# Editing a nanobody against a bacterial acetyltransferase

The target is a bacterial acetyltransferase, possibly just one domain of it.

Target sequence: MGKKLISTGSDFETKMAYSRAVVQDNWVFVSGTTGYNYDDMSISDDVVTQTEQCLINIKNTLERAEAELSDVVRVTYILPNGSDFEKCFPILRKYFGEAKPAATMIIAGLADEKMKIEIQVTALKSQNK

The binder is a nanobody of 121 residues.

Starting sequence: QVQLQESGGGLEQPGGSLRLSCATSGVDNGAEVIGWYRQAPGKQRELVATFINGRKKKYADFVEGRFTISRDNAKNTVYLQMNGLRPEDTAVYYCHAIYGKGPFDVFEDYWGQGTQVTVSS

Co-folded model of the target and the binder:
């Protein structure tokens, strides 16, 4: 059908001209996602906990696009501290063990120093859905 | 510049009522979190009541239904209605807010100067 935009209602989506996710046909493009817990607006100081929360937040966004984590075909991990990444491997296996998406990891600064990881994904929905 | 201005504190008797107000200014977007904390002498600051994501309310267990958080968006003001006051409610009450300050979860906390609530024993 066409392009569908998924929004959180944030003013910055308008100010920066972006969406939480974009759905185009069977493709779902999810914007960079942090480890904030949006139920209480908190963020852990532990990178493993932030990683799990990122993946939960991504799963919730994918559900709004009628997709699921098993549909993820591409993932990018962004961490300011490269030594943190291996600590996350058990959580990555827990959430991506079935999908096993094509992956990139980058060492780079993030928008705020509280953020120890940011994750973006692309999903391709099954045509049988 | 974001500013939080509290008012409405004072001296009350046990069982009495007070209404605290927190006026917000200096920001062009709604708060992600806004509400009230309190700090008694020698104690740590603790949550009392807050709005999360603009509509979900959360209350500390000690509130026990006695306090109600509300807001008037036209006045950019958040209220704490405090009923059934007890001496242990004596504390400085602080307005607290979290605002988005940039895209991709750049958030900042803001605190008011505090307003004293004293409940006589």
């Amino acid at each position: 059908m066409g392009k569908k935009l998924i929004s959180t209602g944030s003013d910055f989506e308008t100010k920066m001209a972006y969406s939480r996710a974009v759905v185009q046909d069977n493709w779902v493009f999810v914007s960079g996602t942090t480890g904030y817990n949006y139920d209480d607006m908190s963020i852990s100081d532990d990178v493993v906990t932030q990683t799990e929360q990122c993946l939960i937040n991504i799963k919730n966004t994918l559900e709004r696009a009628e997709a699921e984590l098993s549909d993820v075909v591409r993932v990018t991990y962004i961490l300011p501290n490269g030594s943190d990444f291996e600590k996350c491997f058990p959580i990555l296996r827990k959430y991506f063990g079935e999908a096993k998406p094509a992956a990139t990891m980058i060492i780079a600064g993030l928008a705020d120093e509280k953020m120890k990881i940011e994750i973006q994904v692309t999903a391709l929905k099954s045509q049988n859905k | 510049q974001v500013q939080l201005q509290e008012s409405g504190g004072g001296l009350e008797q046990p069982g009495g009522s007070l209404r605290l107000s927190c006026a917000t200014s200096g920001v062009d977007n709604g708060a992600e979190v806004i509400g009230w904390y309190r700090q008694a002498p020698g104690k740590q600051r603790e949550l009392v009541a807050t709005f999360i994501n603009g509509r979900k309310k959360k209350y500390a267990d000690f509130v026990e239904g006695r306090f109600t958080i509300s807001r008037d968006n036209a006045k950019n003001t958040v209220y704490l209605q405090m009923n059934g006051l007890r001496p242990e409610d004596t504390a400085v009450y602080y307005c607290h807010a979290i605002y988005g300050k940039g895209p991709f979860d750049v958030f900042e906390d803001y605190w008011g100067q505090g307003t004293q609530v004293t409940v006589s024993s």

The target's site combines helical D11, F12 and M16 with loop residues including S10, Y18, T34, Y36, Y38, D39, D40, M41 and A111. Numbering runs sequentially along each chain, not by an antibody scheme. All structures and binding outcomes here are computer predictions, not measurements.

Each step edits the binder and is compared with the working design, the best so far.

## What do A31->P, E32->Q and G100->E do?

The variant comes out far ahead in the prediction and becomes the working design. In CDR3, G100 only grazed target F12, whereas E100 rests against it and hydrogen-bonds to target S10. In CDR1, position 31 stays off the target and Q32 keeps the contact with target M41. The added reach of E100 is the likeliest cause, though no edit is tested alone.

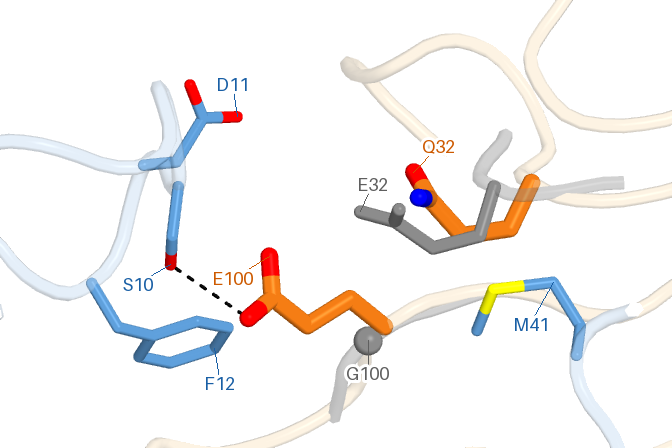
G100->E and E32->Q are shown with target S10, D11, F12 and M41, with old side chains gray, new ones orange and target residues blue. Here and below, any dashes link polar atoms that lie close in one sampled model; a bond that most other predictions lack is treated as absent in the text.

## How do N53->D, F104->Y and D105->E fare?

They fall far behind in the prediction. In CDR2, D53 loses the hydrogen bond to the target's Y38 backbone. In CDR3, Y104 gains a backbone hydrogen bond to target Y18 but leaves M16. The longer E105 still bonds to target T34 and Y38 and forms a salt bridge with R20, but leaves Y36, while binder V106 loses target A111. New polar contacts apparently cannot replace the original fit.

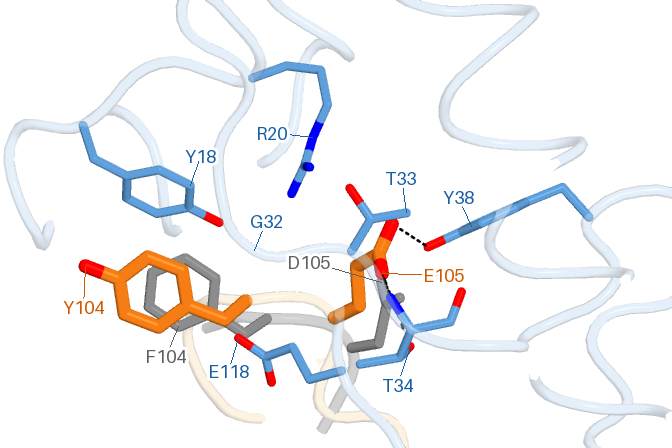
D105->E and F104->Y appear with target Y18, R20, T34 and Y38.

## What follows from P103->F, F104->Y, D105->L and F107->M?

The prediction puts this variant far behind, with no reliable placement on the target. These CDR3 positions had touched target F12, M16, Y18, T34, Y36, Y38 and M41. Leucine cannot make the side-chain hydrogen bonds of D105, one of several possible causes.

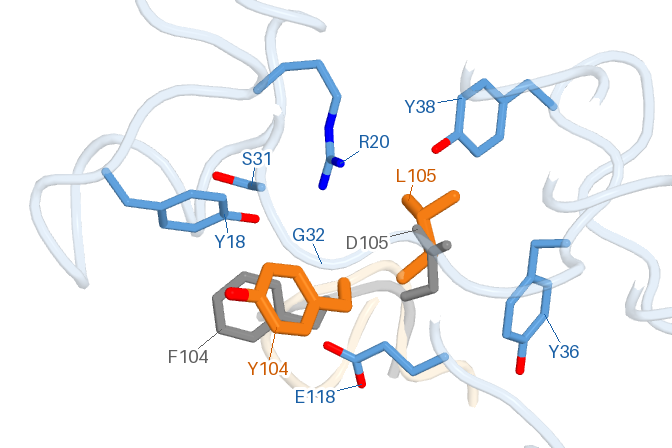
F104->Y and D105->L appear with target Y18, Y36 and Y38.

## What about G102->D, F104->Y and F107->Y?

This set also lands far behind in the prediction, its position uncertain. Binder G102 only brushed target F12, but glycine permits backbone turns that CDR3 may need. The tyrosines also add hydroxyls to rings that lay against target M16 and M41.

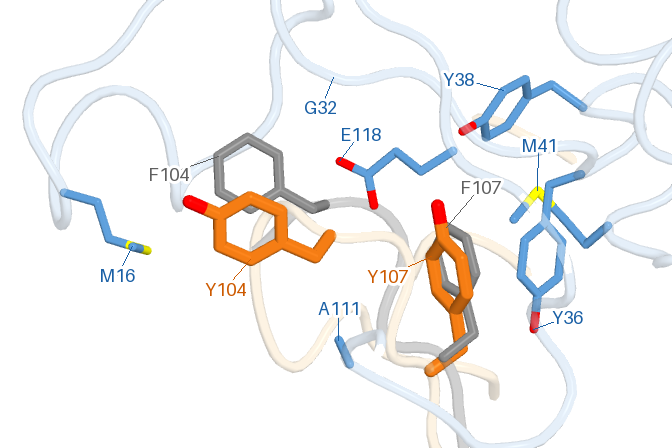
F107->Y and F104->Y appear with target M16, Y36, Y38 and M41.

## Where do N29->Y, K56->H and D105->I lead?

They finish far behind in the prediction, without a dependable binding geometry. Binder N29 (CDR1) and K56 (CDR2) only skimmed target D11 and D39. Suspicion therefore falls on I105, which cannot replace the aspartate's bonds to target T34 and Y38.

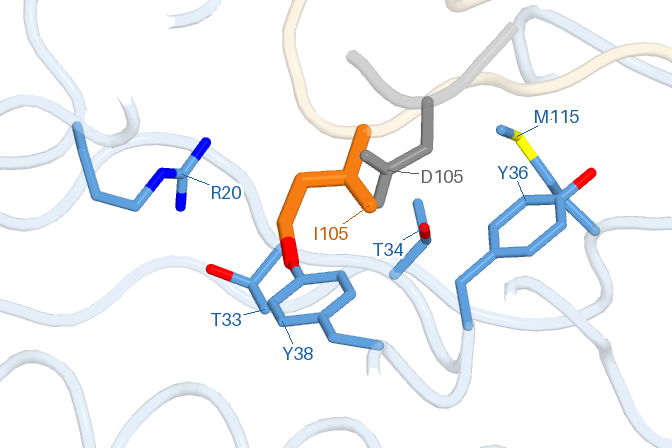
D105->I appears with target T34, Y36 and Y38.

## What happens with G102->S, P103->L and D105->W?

The variant trails far behind in the prediction and has no settled placement. It removes the glycine and proline that probably shape CDR3 beside target F12 and M16, and puts a bulky ring where a small acid bonded to target T34 and Y38.

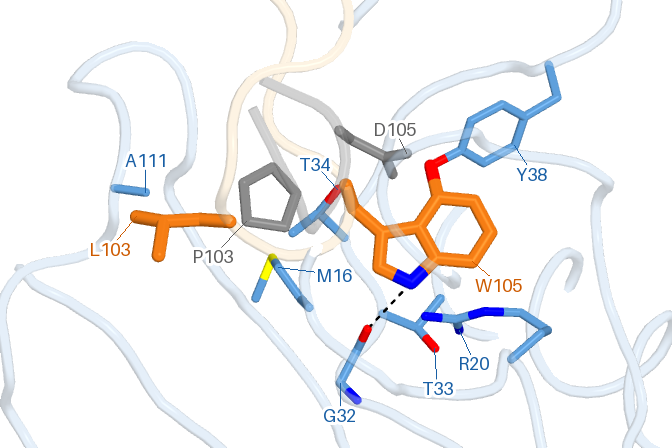
D105->W and P103->L appear with target M16, T34 and Y38.

## How do I52->L, D105->E and V106->W compare?

They come out far behind in the prediction. In CDR2, L52 keeps the contact with target D40, and W106 reaches target M115 as well as A111. E105 again bonds to target T34 and Y38 but leaves Y36, while binder P103 and F104 gain contacts at target Y18. The longer acid may displace the loop despite these additions.

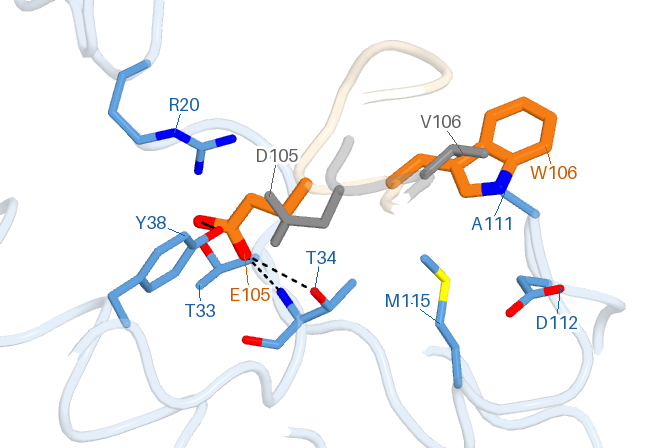
D105->E and V106->W appear with target T34, Y38, A111 and M115.

## What comes of K56->S, E100->R, F104->Y and D105->N?

Predicted binding drops far behind, and the nanobody cannot be placed with confidence. R100 reverses the charge of the residue bonded to target S10, and N105 keeps aspartate's size without its charge. Either could matter, as could the edits beside target D39 and M16.

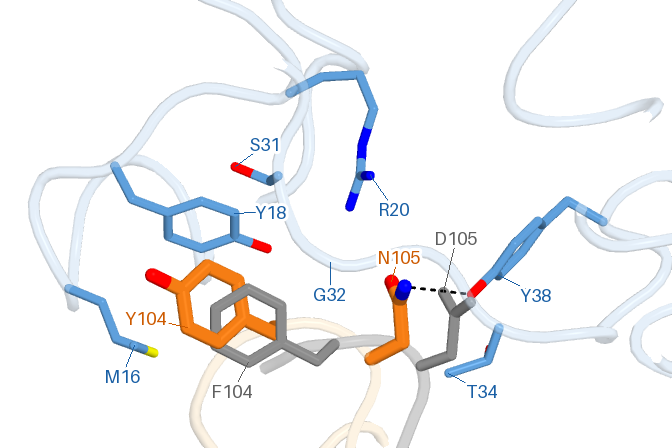
D105->N and F104->Y appear with target M16, Y18, T34 and Y38.

## What do D28->T, I98->L and F107->Y change?

The prediction is about level, so the working design stays. T28 in CDR1 remains off the target, and L98 in CDR3 still only grazes target M41. Y107 keeps target Y36 and M41 but loses Y38 and a backbone hydrogen bond to K114, while binder K56 gains a bond to the target's D39 backbone. Tyrosine seems tolerable at 107, which shifts suspicion for the G102->D, F104->Y, F107->Y result toward the first two edits.

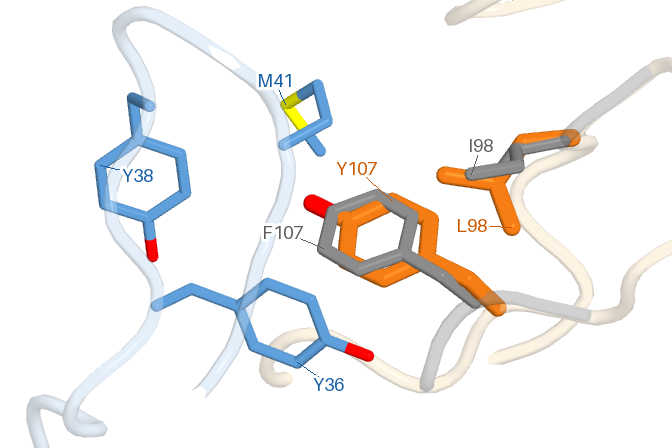
F107->Y and I98->L appear with target Y36, Y38 and M41.

## How does the binder take I34->L, K58->L and I98->K?

It moves ahead in the prediction, and all three edits join the working design. L34 in CDR1 stays off the target. In CDR2, L58 meets target D40, where K58 had no steady contact. K98 lies against target M41, probably through its long hydrocarbon stem. Binder K56 bonds to the target's D39 backbone, while F107 loses target Y38 and K114. Broader coverage of D40 and M41 may explain the gain.

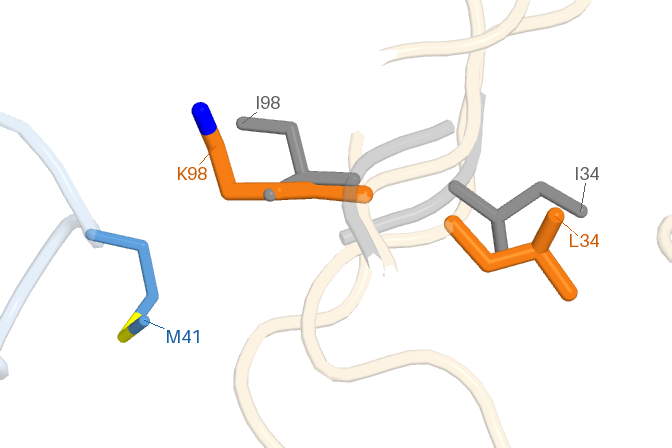
I98->K and I34->L appear with target M41.

## What results from N29->A, D105->S and V106->S?

The prediction leaves them far behind. A29 still just brushes target D11. The short S105 bonds to target Y38 but loses T34 and Y36, and S106 only skims A111 and its neighbours. Binder P103 and F104 gain contacts at target Y18, but the smaller side chains probably leave the site underfilled.

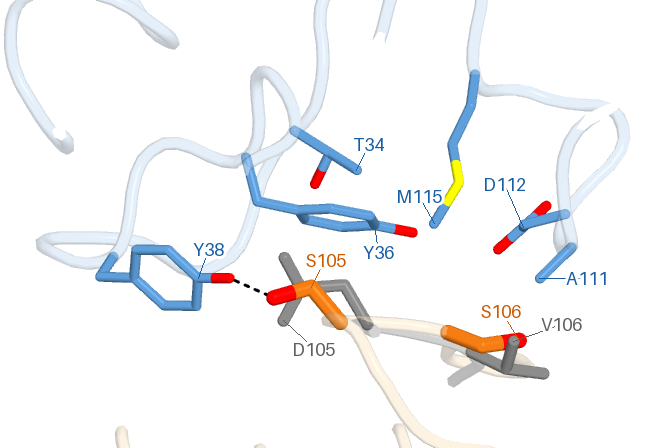
D105->S and V106->S appear with target T34, Y36, Y38 and A111.

## How do I52->L, L58->V, G102->L and P103->I turn out?

They end far behind in the prediction, with no trustworthy placement. Binder I52 touched target D40 and M41, and L58 touched D40. Their replacements are conservative, so losing the glycine-proline pair beside target F12 seems the likelier cause.

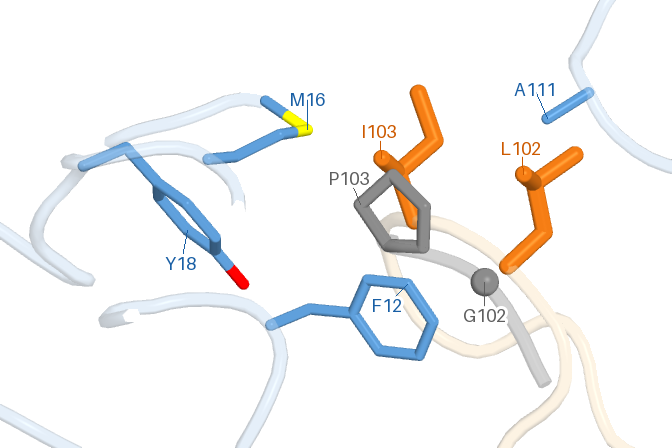
P103->I and G102->L appear with target F12, M16 and Y18.

## What is the effect of L58->F, P103->S and F107->I?

This variant slips far behind in the prediction, its orientation unresolved. F58 adds bulk where leucine met target D40, S103 gives up proline's ring against target F12 and M16, and I107 removes the aromatic face against target Y36 and M41. Their separate effects are unknown.

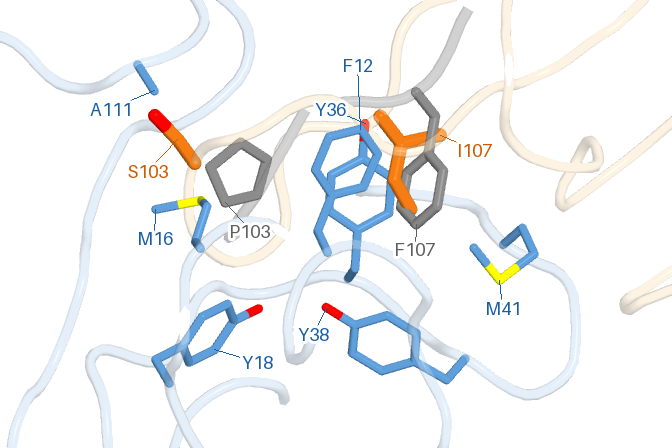
F107->I and P103->S appear with target F12, M16, Y36 and M41.

## Where do K98->Y, P103->W and F107->D place the binder?

It sits far behind in the prediction and finds no convincing fit. Y98 replaces the flexible lysine on target M41, W103 may be too large beside target F12 and M16, and D107 offers a charge to the largely nonpolar surface of target Y36 and M41.

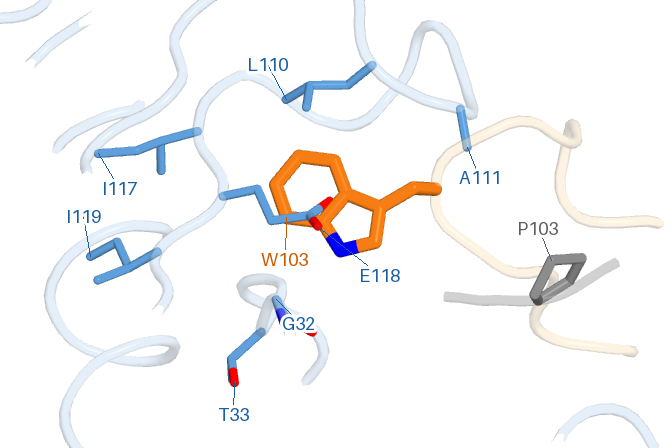
P103->W, with the variant laid onto the earlier design's pose, appears with target G32, T33, A111 and E118.

## How do I52->T, F104->I and F107->Y perform?

They come out behind in the prediction. T52 keeps target D40 but loses M41, I104 holds target Y18 but loses M16, and Y107 keeps target Y36 and M41. Binder P103 gains target Y18, while K56 and V106 lose D39 and A111. Since Y107 was tolerated earlier, the reduced contact with both methionines is a plausible cause.

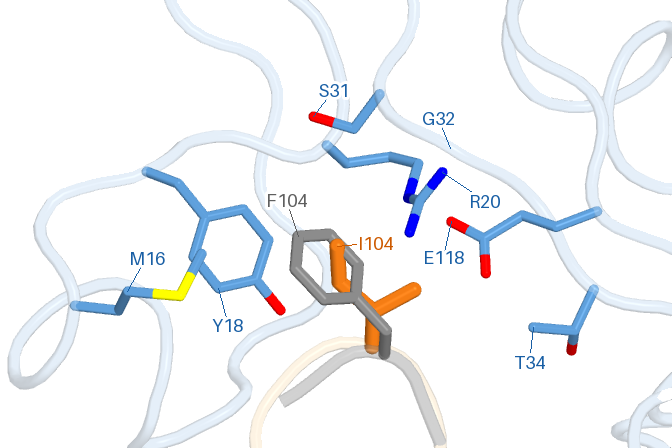
F104->I appears with target M16, Y18 and T34.

## What do N29->S, G30->T, V33->A and R55->D bring?

The variant pulls ahead in the prediction and becomes the working design. None of the new residues, three in CDR1 and D55 in CDR2, touches the target steadily. A33 gives up target M41, which binder N53 now reaches. The contacts do not clearly explain the gain.

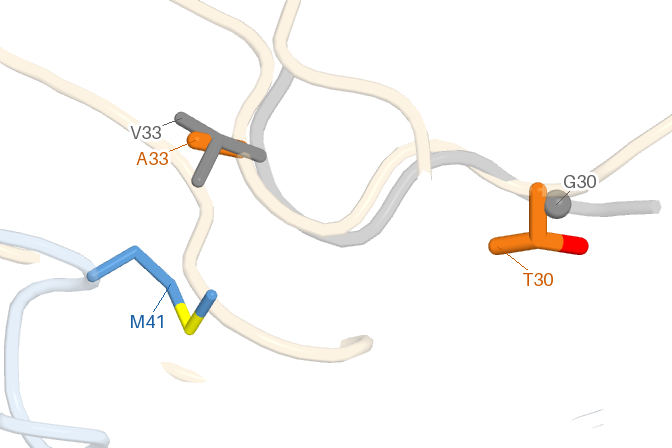
V33->A and G30->T appear with target M41.

## What happens after L58->R, G102->N, D105->Y and F107->Y?

The design falls far behind in the prediction, with no assured placement. R58 could in principle pair with target D40, and Y107 was tolerated before. Losing the flexibility of G102 and the bonds from D105 to target T34 and Y38 seems more likely to blame.

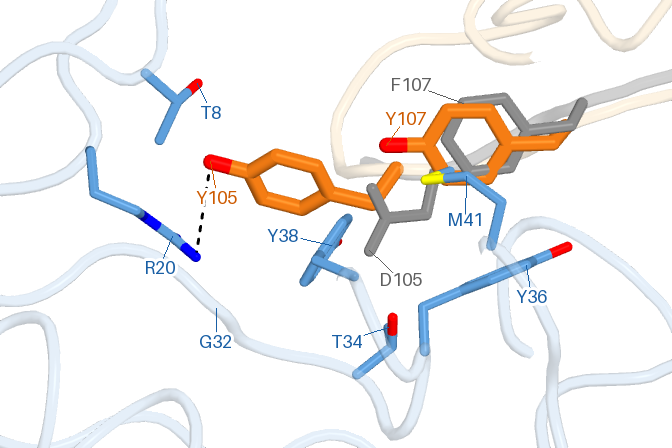
D105->Y and F107->Y appear with target T34, Y36, Y38 and M41.

## The final design

The best design carries A31->P, E32->Q and G100->E, then I34->L, K58->L and I98->K, then N29->S, G30->T, V33->A and R55->D. It comes out far ahead of the start in the prediction, with a moderately confident interface.

Final sequence: QVQLQESGGGLEQPGGSLRLSCATSGVDSTPQALGWYRQAPGKQRELVATFINGDKKLYADFVEGRFTISRDNAKNTVYLQMNGLRPEDTAVYYCHAKYEKGPFDVFEDYWGQGTQVTVSS

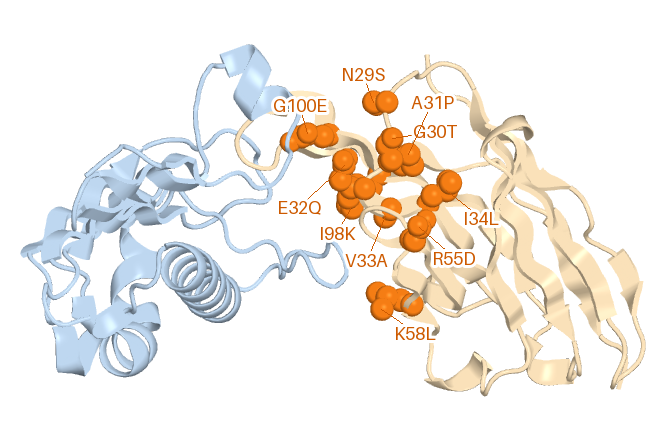
The whole final complex shows the target in pale blue, the binder in pale orange and side chains that differ from the start as orange spheres.

## What this target wants

The predictions favor keeping the tip of CDR3 intact. That means flexible G102, compact P103 against target F12 and M16, aromatic F104 against M16 and Y18, and nonpolar V106 against A111. Binder position 105 suits a short acid that bonds to target T34 and Y38 while touching Y36, and 107 suits phenylalanine or tyrosine against Y36 and M41.

Around this core, they favor binder E100 reaching target S10 and F12, although it lies near the like charge of D11. Binder Q32, I52, N53, L58 and K98 cover target D40 and M41, while N53 and K56 donate hydrogen bonds to the target backbone at Y38 and D39.

The edits to avoid are replacements of binder G102, P103, F104 or D105. Every variant containing one fell behind in the prediction, even when it added contacts, although these edits always came in groups and none is individually proven responsible.